Shaping an antibody against a DNA primase

A glutamate on a helix of the target stands out among its neighbors, a negative charge set in a stretch of prolines, alanines and a tyrosine. The target is a DNA primase from Alphaproteobacteria, possibly just one domain of it, and the binder is an antibody Fv. Nothing here comes from an assay: structures and binding effects alike are a model's predictions.

Target sequence: MRLMLIAALSTLPLSATAQNPICAPTGEIVARAVEARKDGQEAPQAIKVISADMTGEMAPYEPAVQPLVDWVYTLDEGQLAEDVAGSYVTQCEAQ

Starting design: VH: QVQLVESGGGLVKPGGSLRLSCAASGFTFSDAYMSWVRQAPGKGLEWVGRILPKDLGYTTDYAAPVKGRFTFSRDDSKNTLYLQMSSLKTEDTALYYCTTDNYDYSDGPWRLNYWGQGTLVTVSS VL: DIQMTQSPSSLSASVGDRVTITCRASQSVLNLVNWYQQKPGKAPKFLIYAASRLAGGVPSRFRGSGSGTDFTLTISSLQPEDFATYYCQQALPLPLTFGQGTKVEIK

This is the structural model for those sequences.
């Protein structure tokens, strides 16, 4: 068994898949915004409800609530039928 | 029309305490996110912290250098923001600005869009 | 904490010049970058938000661009009233952090 081969295999995927720390938490905000919009909630109320939940580990990401809710509320119904949060996270990670 | 007026600055010795006030007018203060930003003489801008409106529980967030020494509060009935400073250090010497993001659905948050003139705090032995 | 690195720290320019200031975040901040103008003895003036949106009353010669980590403020034709120090600021995540500033001086 080659020790150098094991070390090389263990390090290659990590550098290629490093995540941006903001993408998962902001993706959760997008998911919440989509849910609120599908439930017929107005954007100002959705912002208030979602911001109130930005506690603990989510607290640093509260500044993203309004811009992400505003963006989600510009989408048409065809776009809302897709996996908006999943597409957002994929796009965010590709930055 | 928006006006923010800071007061309470002055000279204080290291280890001392000081309370700053910011009187607000021209907007619905009780709905606003409020921040303090400081600027040491000849230096750049440094965010000190924020306090959220009542509907968001008056939650506070502080920059690391001041956490545990500074306390934000607000009195919505007086349209006034407060900064209580304790255990002051020479590196706290700065002009302290009161800032607001008066909520507007069409604008993004955490724009520090209105600023007072600042009040000078000097910490020196 | 997110470090915002402005470049250059100062520059000299003439009226009518095109001026470019850059700001680099130590990690992605989406497009949540604001710009401020500060003249000596005055409070900062809100200039640009969300990387590219002009604040009310800001002349169209100011333009912001960028997303992720790299942001730019451009003044297309410098005017006498534009000699000031400019700051970028990231708004995601907390704590909010500013760049060190770029002083624009008359040549």

Numbering runs sequentially along each chain. The glutamate is target E62, which forms a salt bridge with heavy-chain R50 and a hydrogen bond with heavy-chain Y33. The light chain covers target I22, P60, Y61, P63 and A64, while the heavy chain reaches Q66, D70 and the helix bearing P44, I47 and K48. Each variant is built on and compared with the working design, the best so far.

Problem: What does heavy-chain D107→V do in CDR-H3?

Solution: It is computed to be unfavorable and is dropped. Neither side chain touches the target steadily, so contacts do not explain the loss. Aspartate may suit the loop's shape or solvent exposure better than a branched hydrophobic residue.

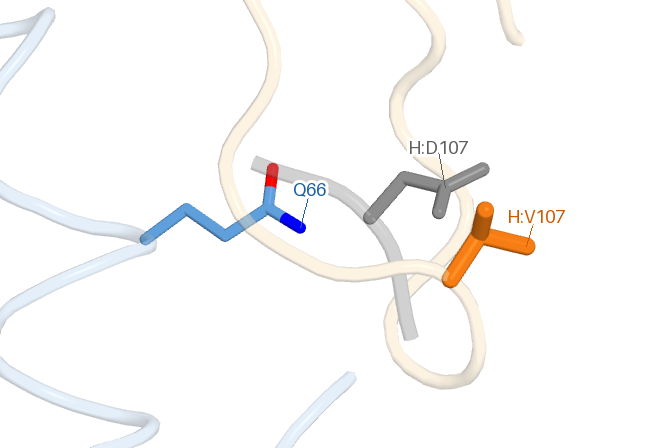
Heavy-chain D107→V near target Q66, with the old side chain gray, the new one orange and target residues blue. Throughout, dashed lines are the polar contacts of just the one model drawn; the text follows the consensus of the predictions, so the two can differ.

Problem: How does heavy-chain P109→Y / light-chain S28→L fare?

Solution: The calculation is about indifferent, and the working design stays. Proline in CDR-H3 rests against target Q66 and P67, where tyrosine finds no lasting contact. In CDR-L1, leucine packs against target N20, I22 and Q95, which serine only grazes. Gain and loss may cancel, or both may matter little.

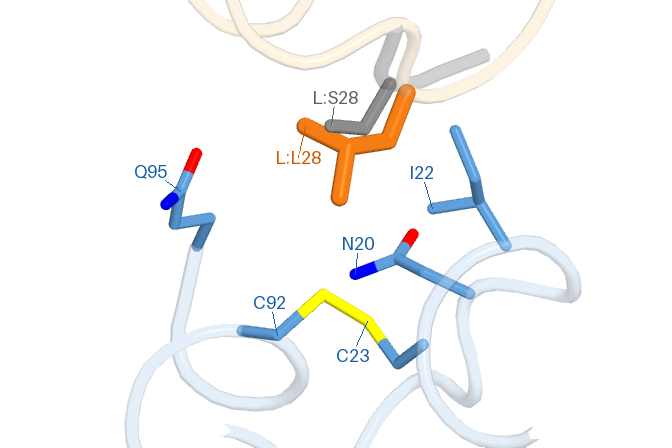
Light-chain S28→L with target N20, I22, C23, C92 and Q95.

Problem: What follows from heavy-chain Y105→I in CDR-H3?

Solution: This replacement is predicted to diminish binding and is not kept. Tyrosine spans target A43, P44, I47 and D70, but isoleucine retains only D70, and light-chain L92 also loses target I22. A flat ring probably reaches across this surface better than a short, branched side chain.

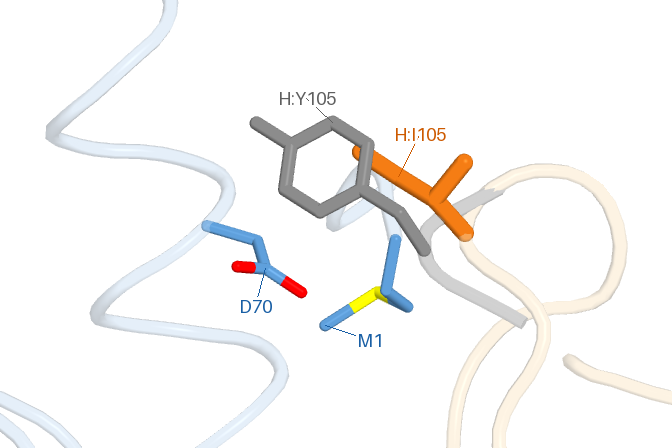
Heavy-chain Y105→I with target M1 and D70, the old binder overlaid on the new pose.

Problem: What happens with heavy-chain D55→N / light-chain L92→R?

Solution: The pair is strongly disfavored by the calculation and is discarded. The model cannot place this variant reliably, so only the old contacts are known. D55 in CDR-H2 makes a salt bridge with target K48, and L92 in CDR-L3 lies against target I22, Y61 and A64. Removing a charge partner or putting a charge on a nonpolar patch could each be costly.

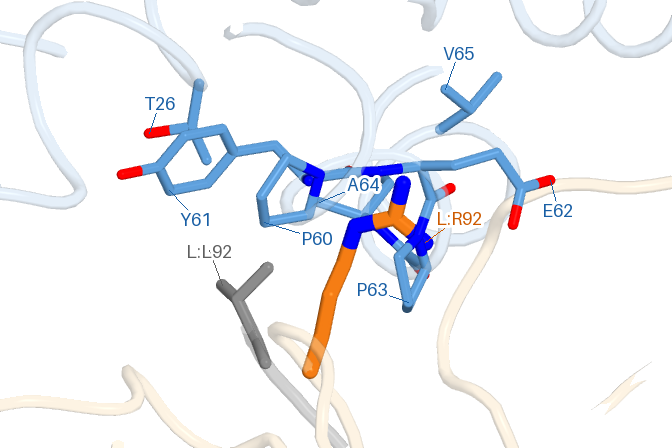
Light-chain L92→R, overlaid on the earlier pose, with target T26 and P60 through V65.

Problem: What is the effect of heavy-chain G57→S / W110→T?

Solution: The calculation favors this variant, which becomes the working design. Neither position, in CDR-H2 and CDR-H3 respectively, holds a steady target contact before or after. The benefit may come from how the loops settle, and it cannot be assigned to either replacement alone.

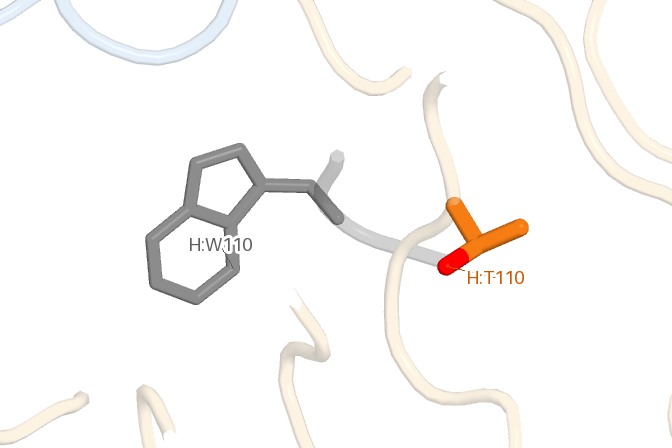
Heavy-chain W110→T, the old binder overlaid on the new pose, with no target residue near enough to draw.

Problem: How does light-chain L94→W in CDR-L3 turn out?

Solution: It is predicted to diminish binding sharply and is rejected. Like leucine, tryptophan packs against target P60 and P63 and keeps a backbone-to-backbone hydrogen bond with P60. Elsewhere, however, heavy-chain L56 loses target S51 and light-chain L30 loses target I22. The bulky ring may disturb the wider fit even though its own contacts look intact.

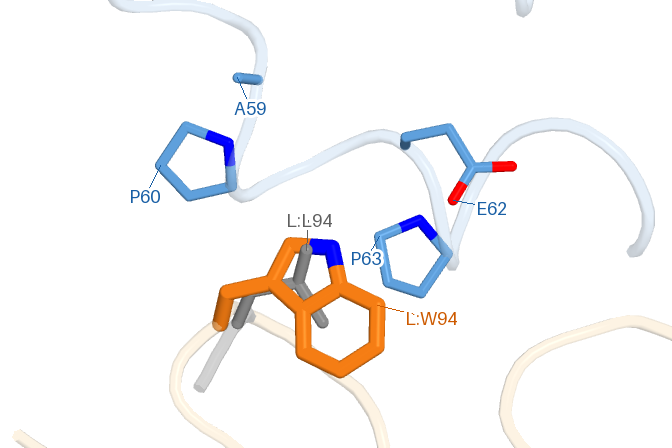
Light-chain L94→W with target A59, P60, E62 and P63.

Problem: What comes of light-chain S28→D in CDR-L1?

Solution: Predicted binding is essentially unchanged, so serine stays. In the current working design it hydrogen-bonds to target Q95, whereas aspartate leans on target N20 and I22. The pose shifts, and light-chain Q27 leaves target P21. This edge of the site seems to accept several arrangements.

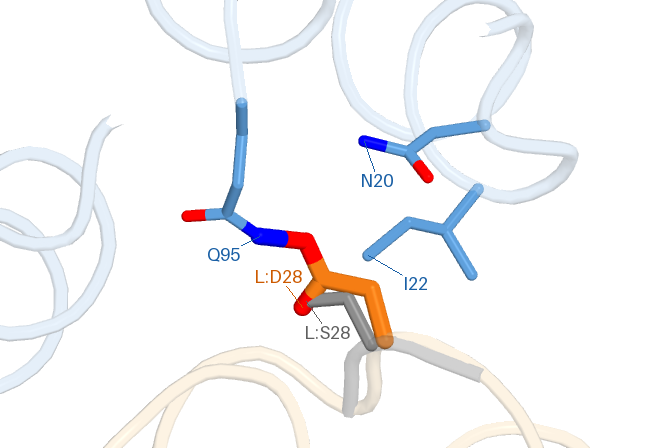
Light-chain S28→D with target N20, I22 and Q95, the old binder overlaid on the new pose.

Problem: What does the model make of heavy-chain G108→R / light-chain L92→W?

Solution: The combination is computed to be highly unfavorable and is dropped. Glycine's backbone hydrogen bond from CDR-H3 to target Q66 disappears, and arginine makes no steady contact. Leucine packs against target Y61 and A64, while tryptophan meets I22, P63, A64 and P67 in a different pose. Either large side chain could be displacing the antibody, and broader contact at one position does not ensure a better fit.

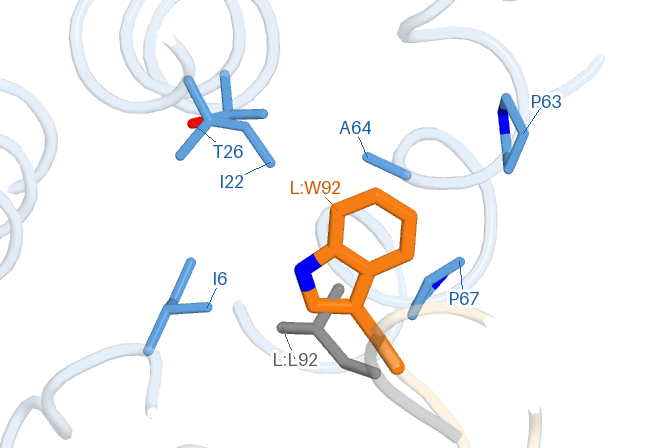
Light-chain L92→W with target I6, I22, T26, P63, A64 and P67, the old binder overlaid on the new pose.

Problem: Where does heavy-chain Y105→H lead?

Solution: It is computed to be roughly neutral, and tyrosine remains. Histidine keeps the contact with target P44 but gives up I47. Set beside the earlier isoleucine, which loses P44 as well, this suggests that a flat ring against that proline is the useful feature.

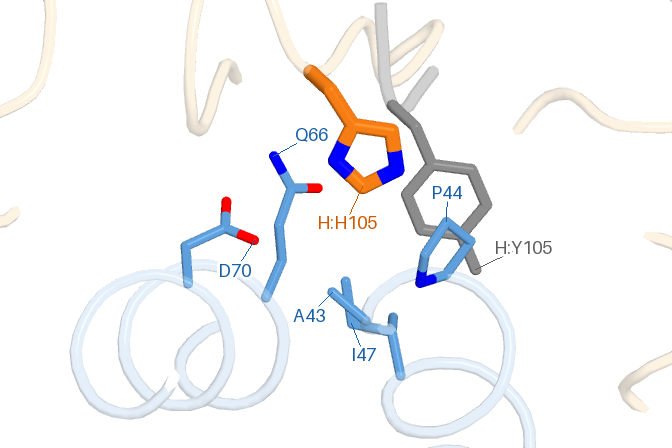
Heavy-chain Y105→H with target A43, P44, I47, Q66 and D70.

Problem: How does heavy-chain G108→E compare?

Solution: The calculation shows no clear preference, so glycine stays. Glutamate loses the backbone hydrogen bond to target Q66 without replacing it, and heavy-chain P109 leaves target P67. That bond appears dispensable, so its loss alone probably does not explain the earlier result with arginine here.

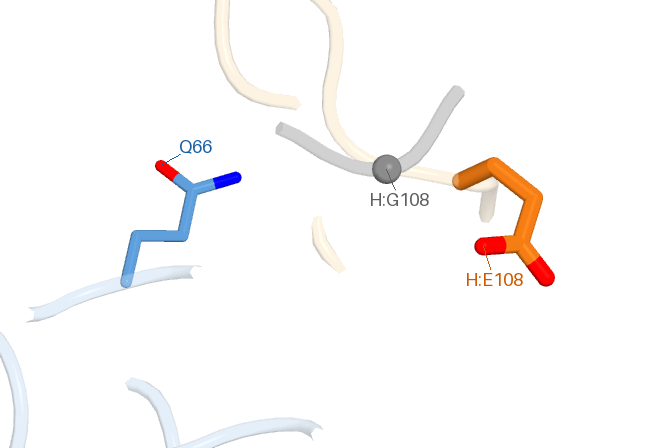
Heavy-chain G108→E with target Q66.

Problem: What results from heavy-chain L56→T / D104→L?

Solution: This variant is disfavored by the calculation and set aside. L56 in CDR-H2 packs against target S51 and A52, which the shorter, more polar threonine does not hold. Position 104 in CDR-H3 has no steady contact in either design, and heavy-chain P109 loses target P67. The lost leucine packing is a plausible cause, though the two replacements are not separated.

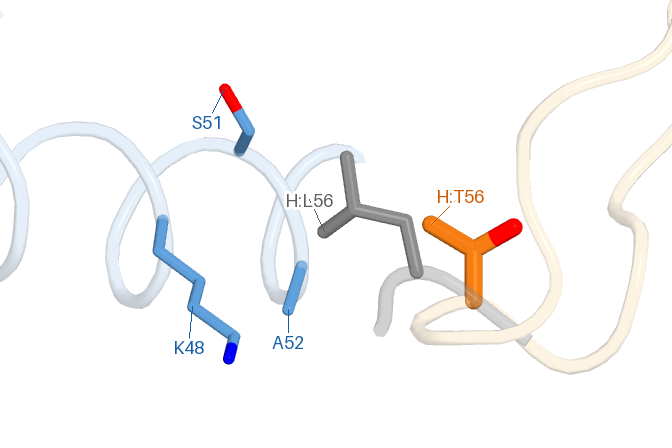
Heavy-chain L56→T with target K48, S51 and A52.

Problem: What does heavy-chain R111→K do in CDR-H3?

Solution: Binding is predicted to stay about level, and arginine is retained. It only brushes target E62, P63 and Q66, and lysine has no steady contact. As the pose shifts, heavy-chain Y103, Y105 and P109 lose target Q66, P44 and P67 respectively, while light-chain L30 gains target L9. Evidently even the P44 contact can be spared in a rearranged pose.

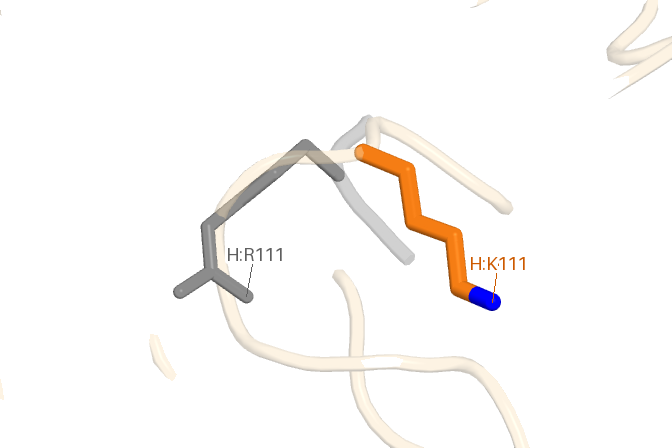
Heavy-chain R111→K, the old binder overlaid on the new pose, with no target residue near enough to draw.

Problem: What is the outcome of heavy-chain P109→Q?

Solution: The computed effect is negligible, and the working design stands. Proline packs against target P67, while glutamine merely skims it. Together with the earlier tyrosine variant, this suggests that the contact contributes little.

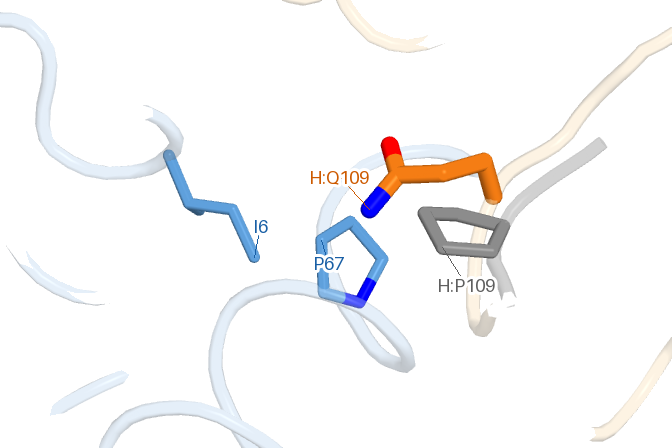
Heavy-chain P109→Q with target I6 and P67, the old binder overlaid on the new pose.

Problem: How does heavy-chain Y103→R / light-chain L92→F perform?

Solution: The calculation rates it about even, and neither replacement is adopted. In CDR-H3, arginine gives up tyrosine's contact with target I47 but keeps Q66 and adds a hydrogen bond to it. Phenylalanine extends leucine's packing on target Y61 and A64 to I22, T26 and P63, and the pose shifts. The nonpolar patch seems able to take this ring, with no net predicted gain for the pair.

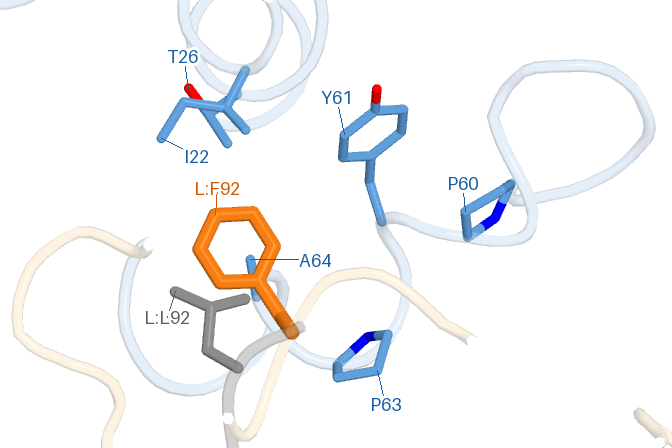
Light-chain L92→F with target I22, T26, P60, Y61, P63 and A64.

Problem: What happens with light-chain P93→M in CDR-L3?

Solution: It is predicted to boost binding and is carried into the working design. Methionine packs against target P60 and Y61, just as proline does. Around it, light-chain L32 gains target A64 and light-chain L96 gains P63, while light-chain Q27 loses P21, light-chain L92 loses Y61 and heavy-chain P109 loses P67. Releasing proline's rigid backbone and adding a pliable hydrophobic side chain may let the loop seat better.

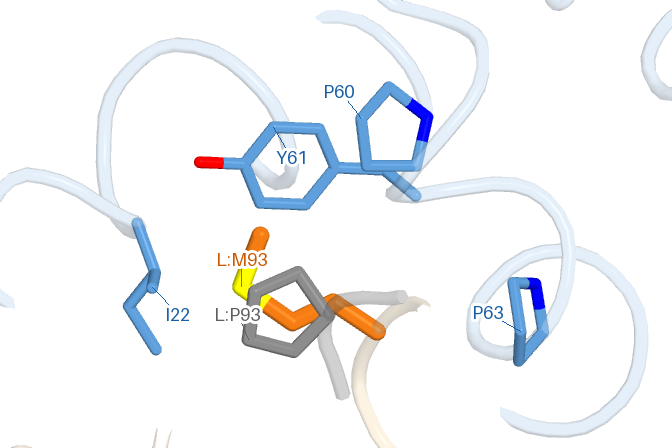
Light-chain P93→M with target I22, P60, Y61 and P63.

Problem: What follows from heavy-chain Y103→R / light-chain R53→K?

Solution: Predicted binding hardly moves, and the pair is not kept. Arginine at 103 preserves the packing against target Q66 and adds a salt bridge with D70, while position 53 in CDR-L2 has no steady contact either way. The new charge pair may only repay the cost of pulling its partners out of water.

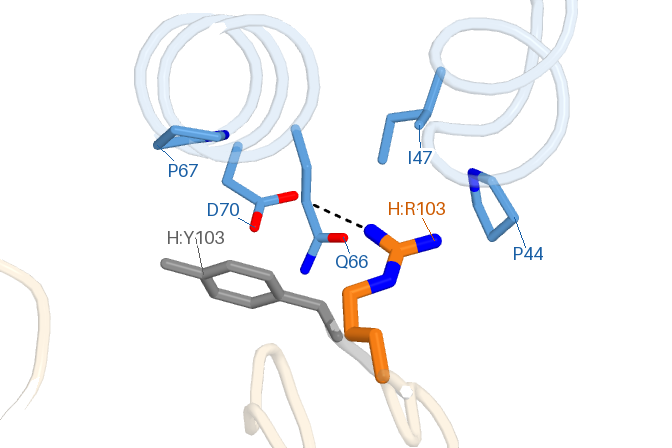
Heavy-chain Y103→R with target P44, I47, Q66, P67 and D70.

The best design overall carries heavy-chain G57→S / W110→T and light-chain P93→M. The calculation favors it over the start by a large margin and models its interface with confidence.

Final design: VH: QVQLVESGGGLVKPGGSLRLSCAASGFTFSDAYMSWVRQAPGKGLEWVGRILPKDLSYTTDYAAPVKGRFTFSRDDSKNTLYLQMSSLKTEDTALYYCTTDNYDYSDGPTRLNYWGQGTLVTVSS VL: DIQMTQSPSSLSASVGDRVTITCRASQSVLNLVNWYQQKPGKAPKFLIYAASRLAGGVPSRFRGSGSGTDFTLTISSLQPEDFATYYCQQALMLPLTFGQGTKVEIK

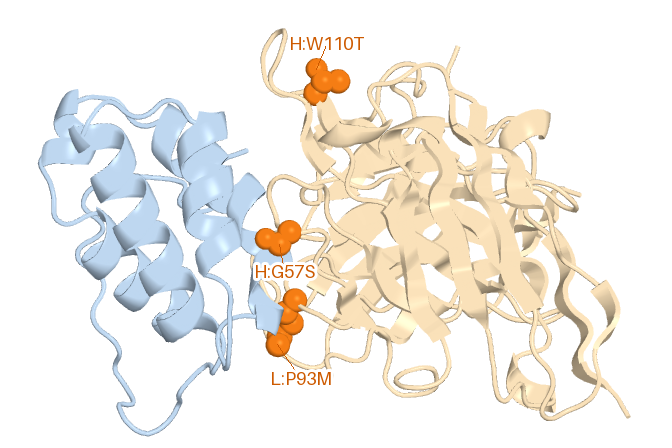
The final complex, with the target pale blue, the binder pale orange and side chains that differ from the start as orange spheres.

The predictions favor a binder that covers the target's P60 to P67 stretch and neighboring I22 with moderately sized hydrophobic side chains. In the light chain, that means methionine at 93 and leucine at 30, 32, 92, 94 and 96, with the backbone of 94 bonded to target P60. In the heavy chain, Y33 and R50 hold target E62 in both the starting and final designs, although neither is tested by replacement. Heavy-chain 105 prefers a flat ring near target P44, 103 accepts tyrosine or arginine against Q66, and leucine at 56 appears to suit S51 and A52.

The predictions argue against tryptophan at light-chain 94, isoleucine at heavy-chain 105 and valine at heavy-chain 107. Arginine and tryptophan at light-chain 92 are suspect, but each appears only alongside another replacement. Extra contacts at light-chain 28 or heavy-chain 103 bring no computed gain in these variants, whereas loop positions that make no steady target contact can matter in either direction.